The target is a protein of the PD-(D/E)XK nuclease superfamily, possibly a single domain of it. Its binding site is formed mainly by helices and neighboring loops.

Target sequence: MFNHITHSFPTIVQENTENGRFYVTPNGQKYPSITTILSAESKDGIDAWRKKVGDAHADKISRNAATRGTAVHAIIEKYLNNEDVSRESIMPNAKSLFIRMKPELHKLNNIHCLEQRLYSHELGLAGTVDCIAEHDGVLSVIDFKTSAKIKKVEYIKNYFMQGAAYSKMFYDMTSVKIDKVVILIGVDESNFCQTMIENPWNHIVDLKRCIENYHRGKRNGN

Starting design, a 91-residue minibinder: SSRYFFRSSSSSGGGSSDEARDLQRQFLDVMMAYQSSSSGSSEEKEAERFFEELKELMARVVGITDKEYEDLVEYFHDFDPEELEEIRKSL

The predicted pose of the binder on its target:
């Protein structure tokens, strides 16, 4: 069903800490994840929220990840690995979203990465990419999301910076440039998957600024 | 970071703390209404108008910056109505 392209990626160790997710590269360098960087950038509003509400409430929210989104990601990963998902015991709302996303998943082939850890020494950054594959025949970074309603572009700028990070990591590790990021969103309110496409290199300057801000905040004891 | 008031504990006057918490509850109520509305509906547009009103109120009452508010909206935009209700109840 889906063709896979074999890569010899080195072992990259994930470490979850109180200060976020980090990865250890083969030569022992420890880099923050892209999600750690992006969380730090958006932290000002969230920290204000936490201090007003109380850390216990904010911590509870952070620990209670959406199980629907996790279930949909797990189904998609198995499906793209050519596993039979028809007999899976699946939450009904996750199953319905998978079914809506399935036609868009059929536009994928020649899968290079699936839940693959990547890094960039130049950026000092690491992460786990959902998928790198051809989408409509064009090599793309692909991210899977779920949403109650259609997402507006102004609310997903971090998704595109995340795509830029993975594009840069893949380029640094393989010398293959990816000029297309595809965000596939399973949407409850509609009978279709929302597909959003962007050139990741349009976001590289914003990404580098977020990385610089993260390191500046760290030096200042924040 | 322009989060001066949020770095301090809630040692300010009690009335100010209660007003800020009420604004947080209103923010979550508007976010739930937005996430529950059909895209393109008048209910969605109304919720968007309320976000702009809350932005001004939170800036005046709590000193939140435009960037801090935008970050807050983007953060909660990823939550489903059920998750938002859970957060709301915890306030």
């Amino acid at each position: 069903m889906f063709n896979h392209i074999t890569h010899s990626f080195p072992t990259i160790v994930q470490e979850n800490t109180e200060n976020g997710r980090f990865y250890v590269t083969p030569n022992g360098q420890k880099y923050p994840s892209i999600t750690t960087i992006l969380s730090a950038e958006s932290k000002d509003g969230i920290d204000a929220w936490r201090k007003k509400v109380g850390d216990a409430h904010a911590d509870k929210i952070s620990r209670n990840a959406a199980t629907r989104g996790t279930a949909v990601h797990a189904i998609i990963e198995k499906y793209l690995n050519n596993e039979d998902v028809s007999r899976e015991s699946i939450m009904p709302n996750a199953k319905s979203l998978f079914i809506r996303m399935k036609p868009e998943l059929h536009k994928l082939n020649n899968i290079h990465c699936l839940e693959q850890r990547l890094y960039s020494h130049e950026l000092g950054l690491a992460g786990t990419v959902d998928c790198i594959a051809e989408h409509d025949g064009v090599l793309s970074v692909i991210d899977f999301k779920t949403s109650a309603k259609i997402k507006k572009v102004e609310y997903i700028k971090n998704y595109f910076m995340q795509g830029a990070a993975y594009s840069k990591m893949f380029y640094d590790m393989t010398s293959v440039k990816i000029d297309k990021v595809v965000i596939l969103i399973g949407v409850d309110e509609s009978n279709f998957c929302q597909t959003m496409i962007e050139n990741p290199w349009n976001h590289i300057v914003d990404l580098k600024r977020c990385i610089e801000n993260y390191h500046r905040g760290k030096r200042n004891g924040n | 970071s322009s989060r001066y008031f949020f770095r301090s504990s809630s040692s300010s006057g009690g009335g100010s703390s209660d007003e800020a918490r009420d604004l947080q509850r209103q923010f979550l109520d508007v976010m739930m209404a937005y996430q529950s509305s059909s895209s393109g509906s008048s209910e969605e547009k109304e919720a968007e108008r309320f976000f702009e009103e809350l932005k001004e109120l939170m800036a005046r009452v709590v000193g939140i910056t435009d960037k801090e508010y935008e970050d807050l909206v983007e953060y909660f935009h990823d939550f489903d109505p059920e998750e938002l209700e859970e957060i709301r109840k915890s306030l």

All structures and binding outcomes here are computed, and none comes from measurement. Mutations are always in the binder, and the starting design serves as the first lead.

The first design is S1P+Y34F+E74P. S1 has no stable contact, Y34 touches target K149, and E74 lies against target Y155 and hydrogen-bonds to the N158 backbone. The combination is predicted to be severely damaging, and no reliable binding mode emerges. Proline may disrupt binder helix 3, although its effect is not isolated.

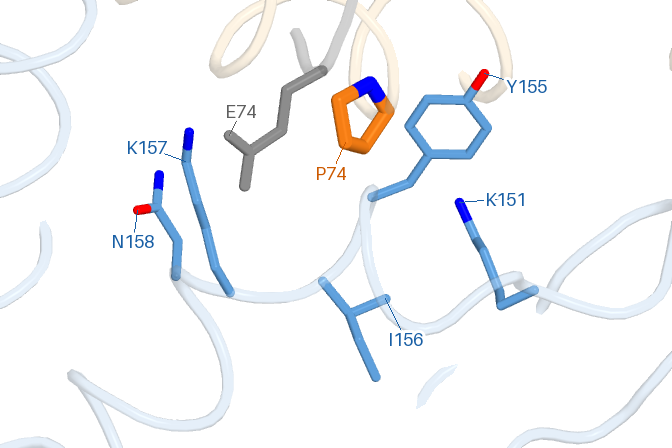
E74P overlaid on the earlier pose near target Y155 and N158, with the old side chain gray, the new one orange and target residues blue. Throughout, dashed lines are the polar contacts of just the one model drawn; a bond that most other predictions lack is treated as absent in the text.

S9T+V62L+I64F alters two noncontacting loop residues and V62, which grazes target K52. It is predicted to be neutral and is not retained. The binder shifts and F64 meets target A48, W49 and K52, without net benefit.

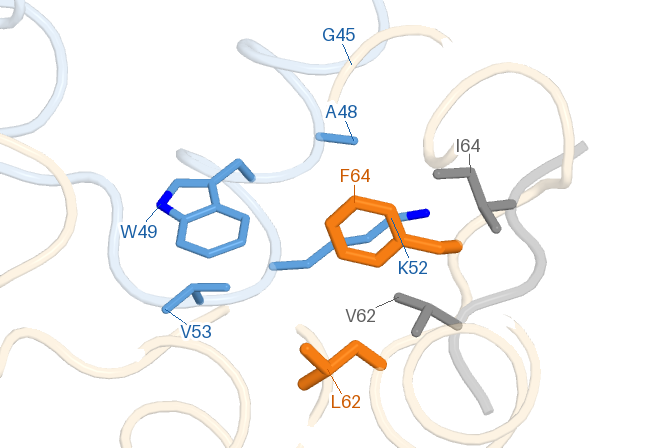
I64F and V62L beside target A48, W49 and K52.

In S38P+H77M, the original serine brushes target E189, while the helix 3 histidine hydrogen-bonds to target K151 and rests against K151 and Y155. Predicted affinity increases, making this the current lead. M77 keeps the backbone hydrogen bond and Y155 contact, and binder Y34 also reaches Y155 in a shifted pose. Methionine may suit that aromatic surface, or proline may stiffen its loop.

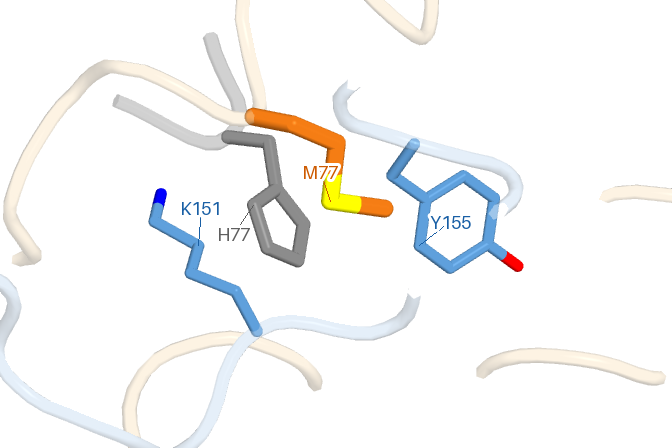
H77M with target K151 and Y155.

S16E+D78N changes a noncontacting serine and an aspartate that forms a salt bridge with target R63 and a hydrogen bond with Y159. This design is expected to be a weaker binder. N78 retains only the Y159 bond, suggesting that the negative charge is useful.

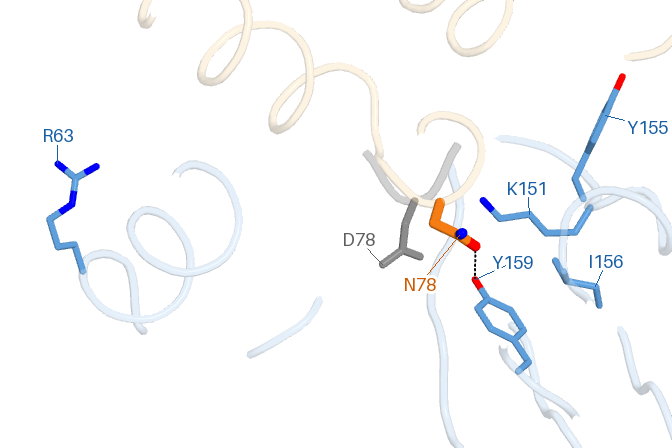
D78N near target R63, K151 and Y159.

In F6L+Q24V+S90E, only Q24 in helix 1 starts with contacts, to target W49 and V53. The set is predicted to be advantageous and becomes the current lead. V24 stays on W49, E90 reaches target K60, and binder S17, A20 and R21 engage target K52 or H57. A nonpolar residue may seat helix 1 better, though E90 could also contribute.

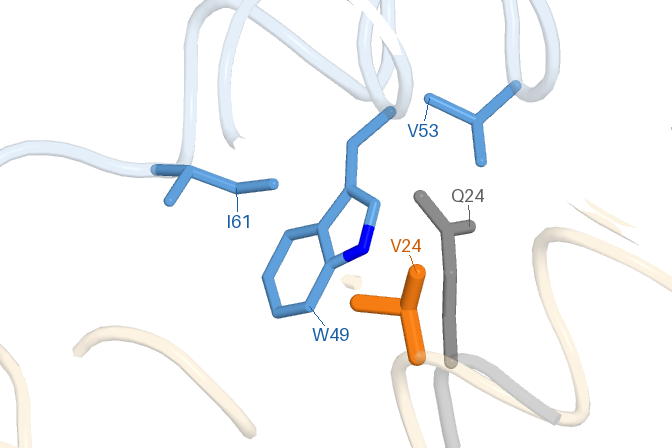
Q24V beside target W49 and V53.

V61L+F76T+P81A replaces a valine grazing target K52, a phenylalanine against target W49 and a proline against target A148. It is predicted to be strongly deleterious. The binder cannot be placed reliably, perhaps because aromatic packing and rigidity at the start of helix 4 are lost together.

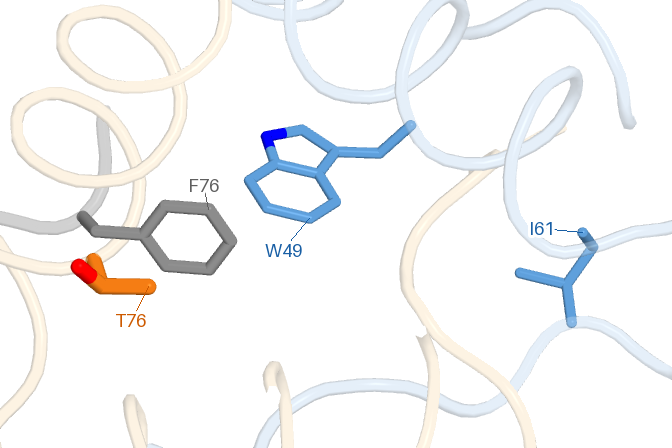
F76T with target W49 and I61.

A20Q+V24Q+V62I+M77H restores two starting residues, at positions touching target W49 (24) and K151 and Y155 (77), and alters two that contact target K52. Predicted affinity decreases. Q24 and H77 keep those partners, but Q20 and I62 leave K52, and binder S17 and R21 lose contacts as the pose shifts. A looser helix 1 is a plausible cause.

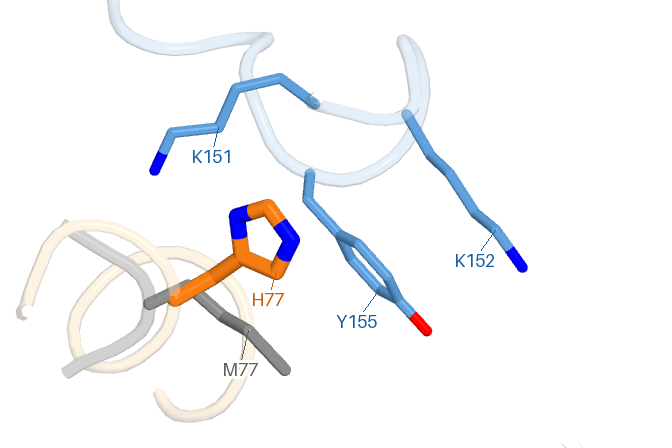
M77H near target K151, K152 and Y155.

G15R+D71Y exchanges a glycine skimming target K52 and an aspartate close to the like-charged target E41. The pair is predicted to be tolerated, leaving the current lead unchanged. Y71 lies against target E41 and S42, and R15 has no partner. Any relief of repulsion may be offset by contacts lost at binder L72 and E74.

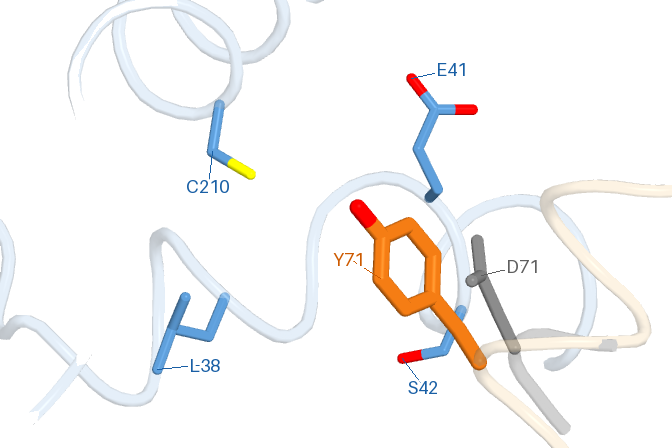
D71Y beside target E41 and S42.

V24E+R25Q+V62Y+M77W affects two valines on target W49, an arginine brushing target H57 and the methionine on target Y155. It is predicted to destabilize the complex greatly, and no dependable pose results. A charge beside W49, or crowding by two large rings, could be responsible.

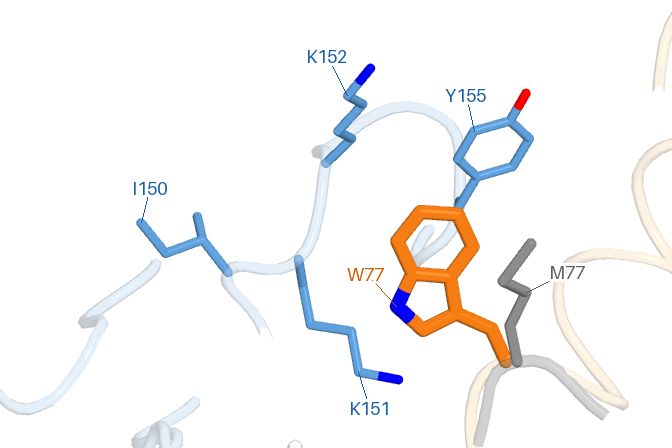
M77W with target K151 and Y155.

In V24F+L28Y+V62L+E74F, both valines initially touch target W49, L28 has no stable partner, and E74 contacts target Y155 and the K157 and N158 backbone. Predicted affinity increases sharply, and this becomes the current lead. F24 spans target W49, K52 and V53, while Y28 hydrogen-bonds to target W49 and H57. L62 makes a backbone hydrogen bond to target K52, and F74 covers Y155, K157 and N158. The rings probably bury more surface on both patches, though this design cannot apportion the gain.

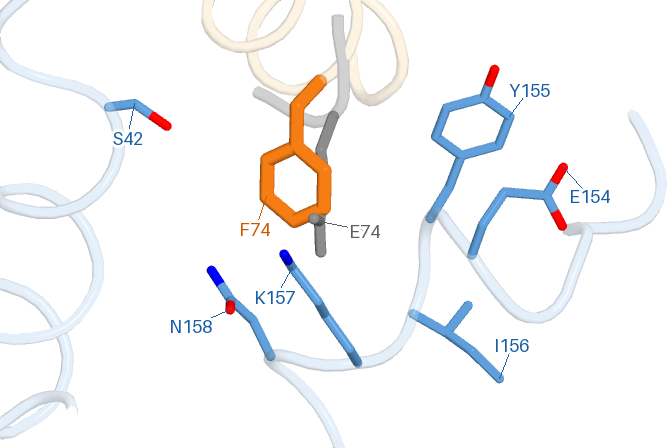
E74F beside target Y155, K157 and N158.

F24K+Y75F+I87L changes the ring on target W49, along with residues resting on target I46 and I61, respectively. It is expected to be a much weaker binder. K24 forms a salt bridge with target D59, but binder Y28 loses both hydrogen bonds. The ion pair seems a poor substitute for aromatic packing.

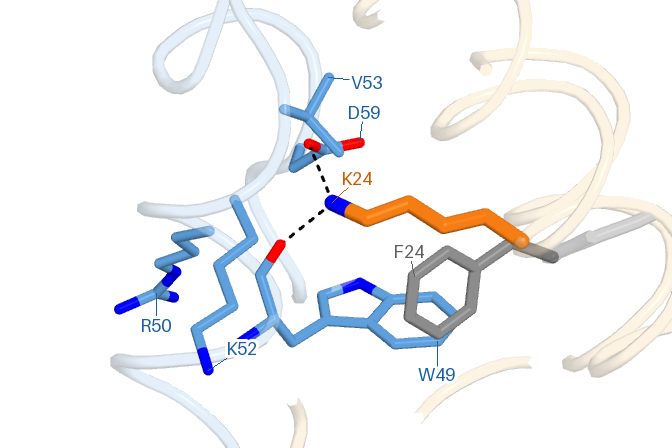
F24K near target W49, V53 and D59.

F24H+K67Q replaces the same ring and a lysine bonded to the target E41 backbone. The pair is predicted to be highly damaging. H24 hydrogen-bonds to target W49 but misses K52, Q67 disengages, and binder Y28 again loses its bonds. Histidine may be too small and polar here.

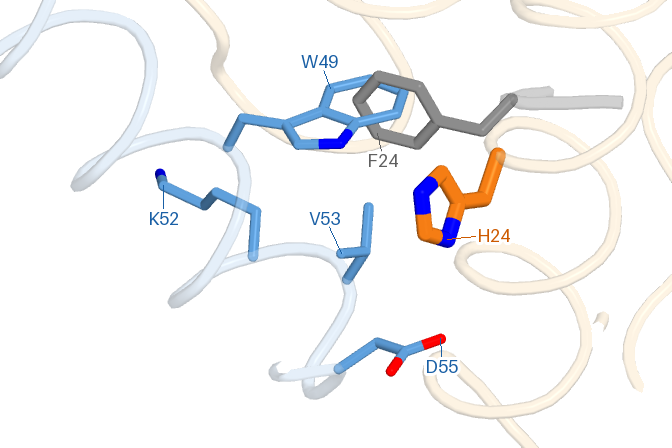
F24H with target W49, K52 and V53.

F24M+S37A+F76I+E83R removes two phenylalanines from target W49, a hydroxyl bonded to target K149 and a glutamate grazing target T67. Predicted affinity decreases steeply. M24 still touches W49 and R83 bonds to the target backbone, but I76 leaves W49 and binder Y28 loses its bond to it. Aliphatic side chains apparently enclose the tryptophan less well.

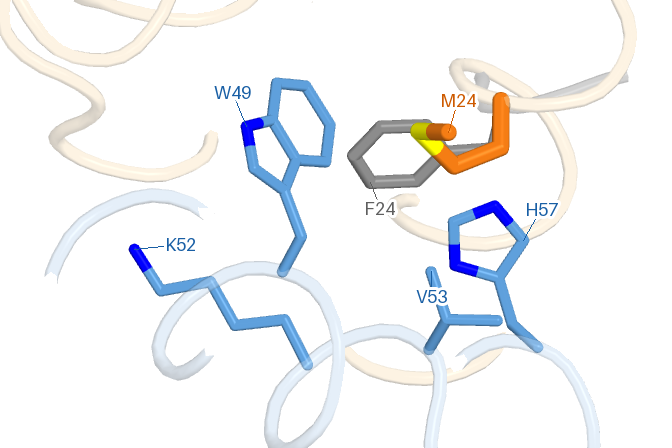
F24M beside target W49 and H57.

Y28V+E68T shortens the tyrosine bonded to target W49 and H57 and a glutamate lying along target D44, G45 and A48. It is predicted to be markedly deleterious. V28 has no partner, T68 keeps only G45, and binder F24 loses target K52 and V53. Together with the preceding designs, this suggests that F24 and Y28 position each other.

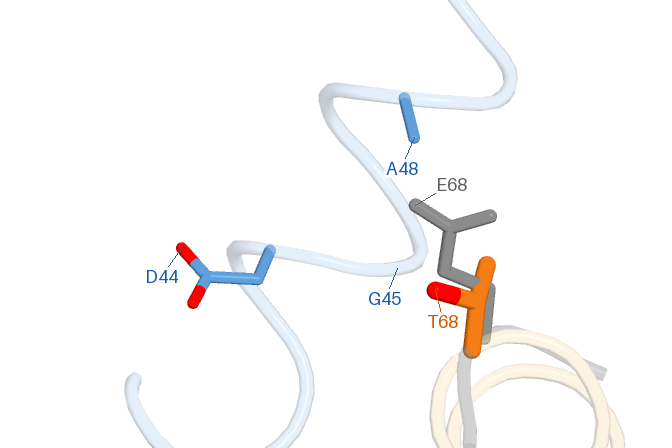
E68T with target D44, G45 and A48.

In L57Q+M77Q+D80S+L91A, L57 starts without contacts, M77 engages target K151 and Y155, D80 pairs with target R68, and L91 touches target V53 and H57. The set is predicted to destabilize the complex. Q77 and A91 make only glancing contact and S80 lacks the salt bridge, so reduced packing is one likely cause.

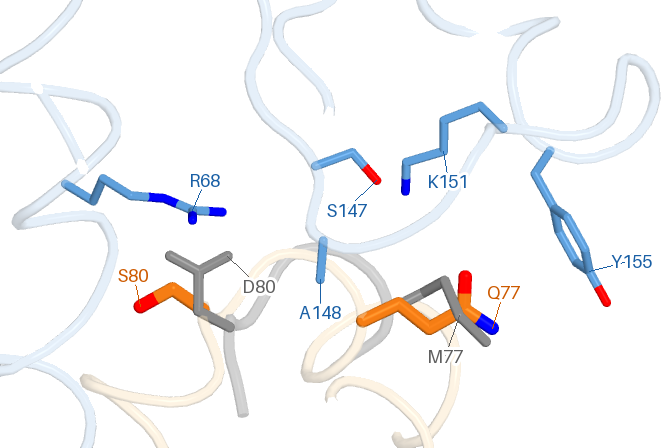
D80S and M77Q near target R68, K151 and Y155.

F24L+L62Y+F76W varies both phenylalanines on target W49 and the leucine bonded to target K52. Predicted affinity decreases greatly. The pose shifts, with L24 still on W49, Y62 on target K52 and V53, and W76 on target I61. Binder Y28 loses both hydrogen bonds, suggesting that this patch depends on shape as well as hydrophobicity.

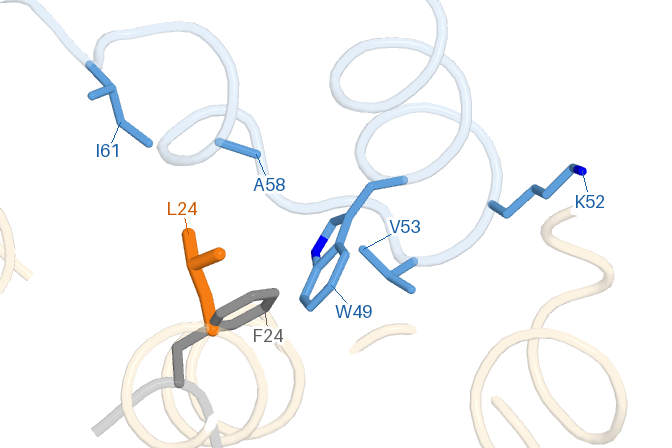
F24L beside target W49, V53 and A58.

Y75F+D80S+I87A trims residues contacting target I46, R68 and I61, respectively. It is predicted to be neutral and is not adopted. F75 adds target W49, A87 still reaches I61, and S80 only grazes R68. The hydroxyl and salt bridge appear dispensable, although new contacts may compensate.

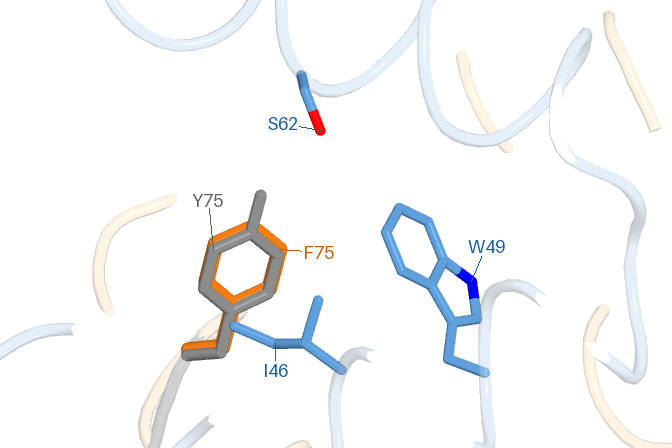
Y75F with target I46 and W49.

D71E+F79S alters an aspartate against target S42 and G45 and a loop phenylalanine on target I61. It is expected to be a weaker binder. E71 bonds to the target backbone but approaches the like-charged target D44, while S79 loses I61. Either repulsion or lost packing could explain the result.

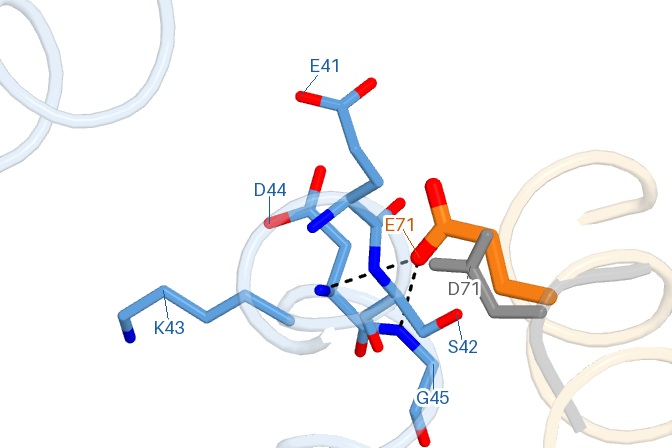
D71E near target S42, D44 and G45.

The best design overall carries F6L+Q24F+L28Y+S38P+V62L+E74F+H77M+S90E. Its interface is modelled with confidence, and it is expected to be a much stronger binder than the starting design.

Final sequence: SSRYFLRSSSSSGGGSSDEARDLFRQFYDVMMAYQSSPSGSSEEKEAERFFEELKELMARVLGITDKEYEDLVFYFMDFDPEELEEIRKEL

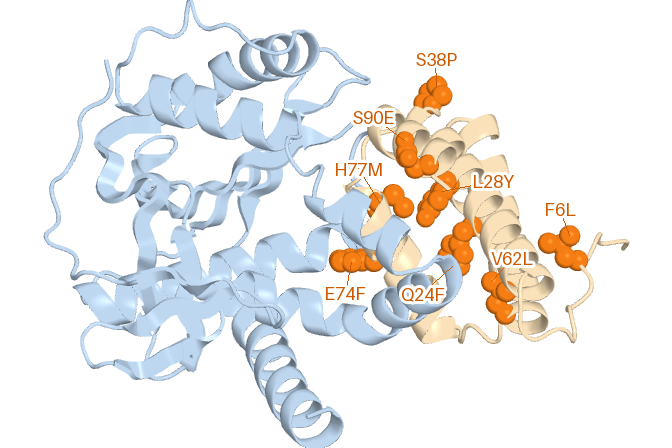
The final complex, with the target pale blue, the binder pale orange and side chains that differ from the start as orange spheres.

The predictions favor an aromatic cluster around target W49, with binder F24 and F76 packing against it and Y28 hydrogen-bonding to it and to target H57. On the patch around target Y155, they favor nonpolar binder residues V73, F74 and M77, with an acidic D78 reaching target K151 and Y159. Binder F79 covers target I61, while binder E44, E48 and E90 pair with target lysines. Because mutations come in groups, these individual preferences remain inferences.

Binder positions 75, 80 and 87 appear more forgiving. The predictions disfavor designs that replace F24, Y28, F76 or F79, even with other hydrophobic residues where those are tried. They also disfavor designs that put proline within helix 3, neutralize D78 or bring an acidic side chain close to target D44.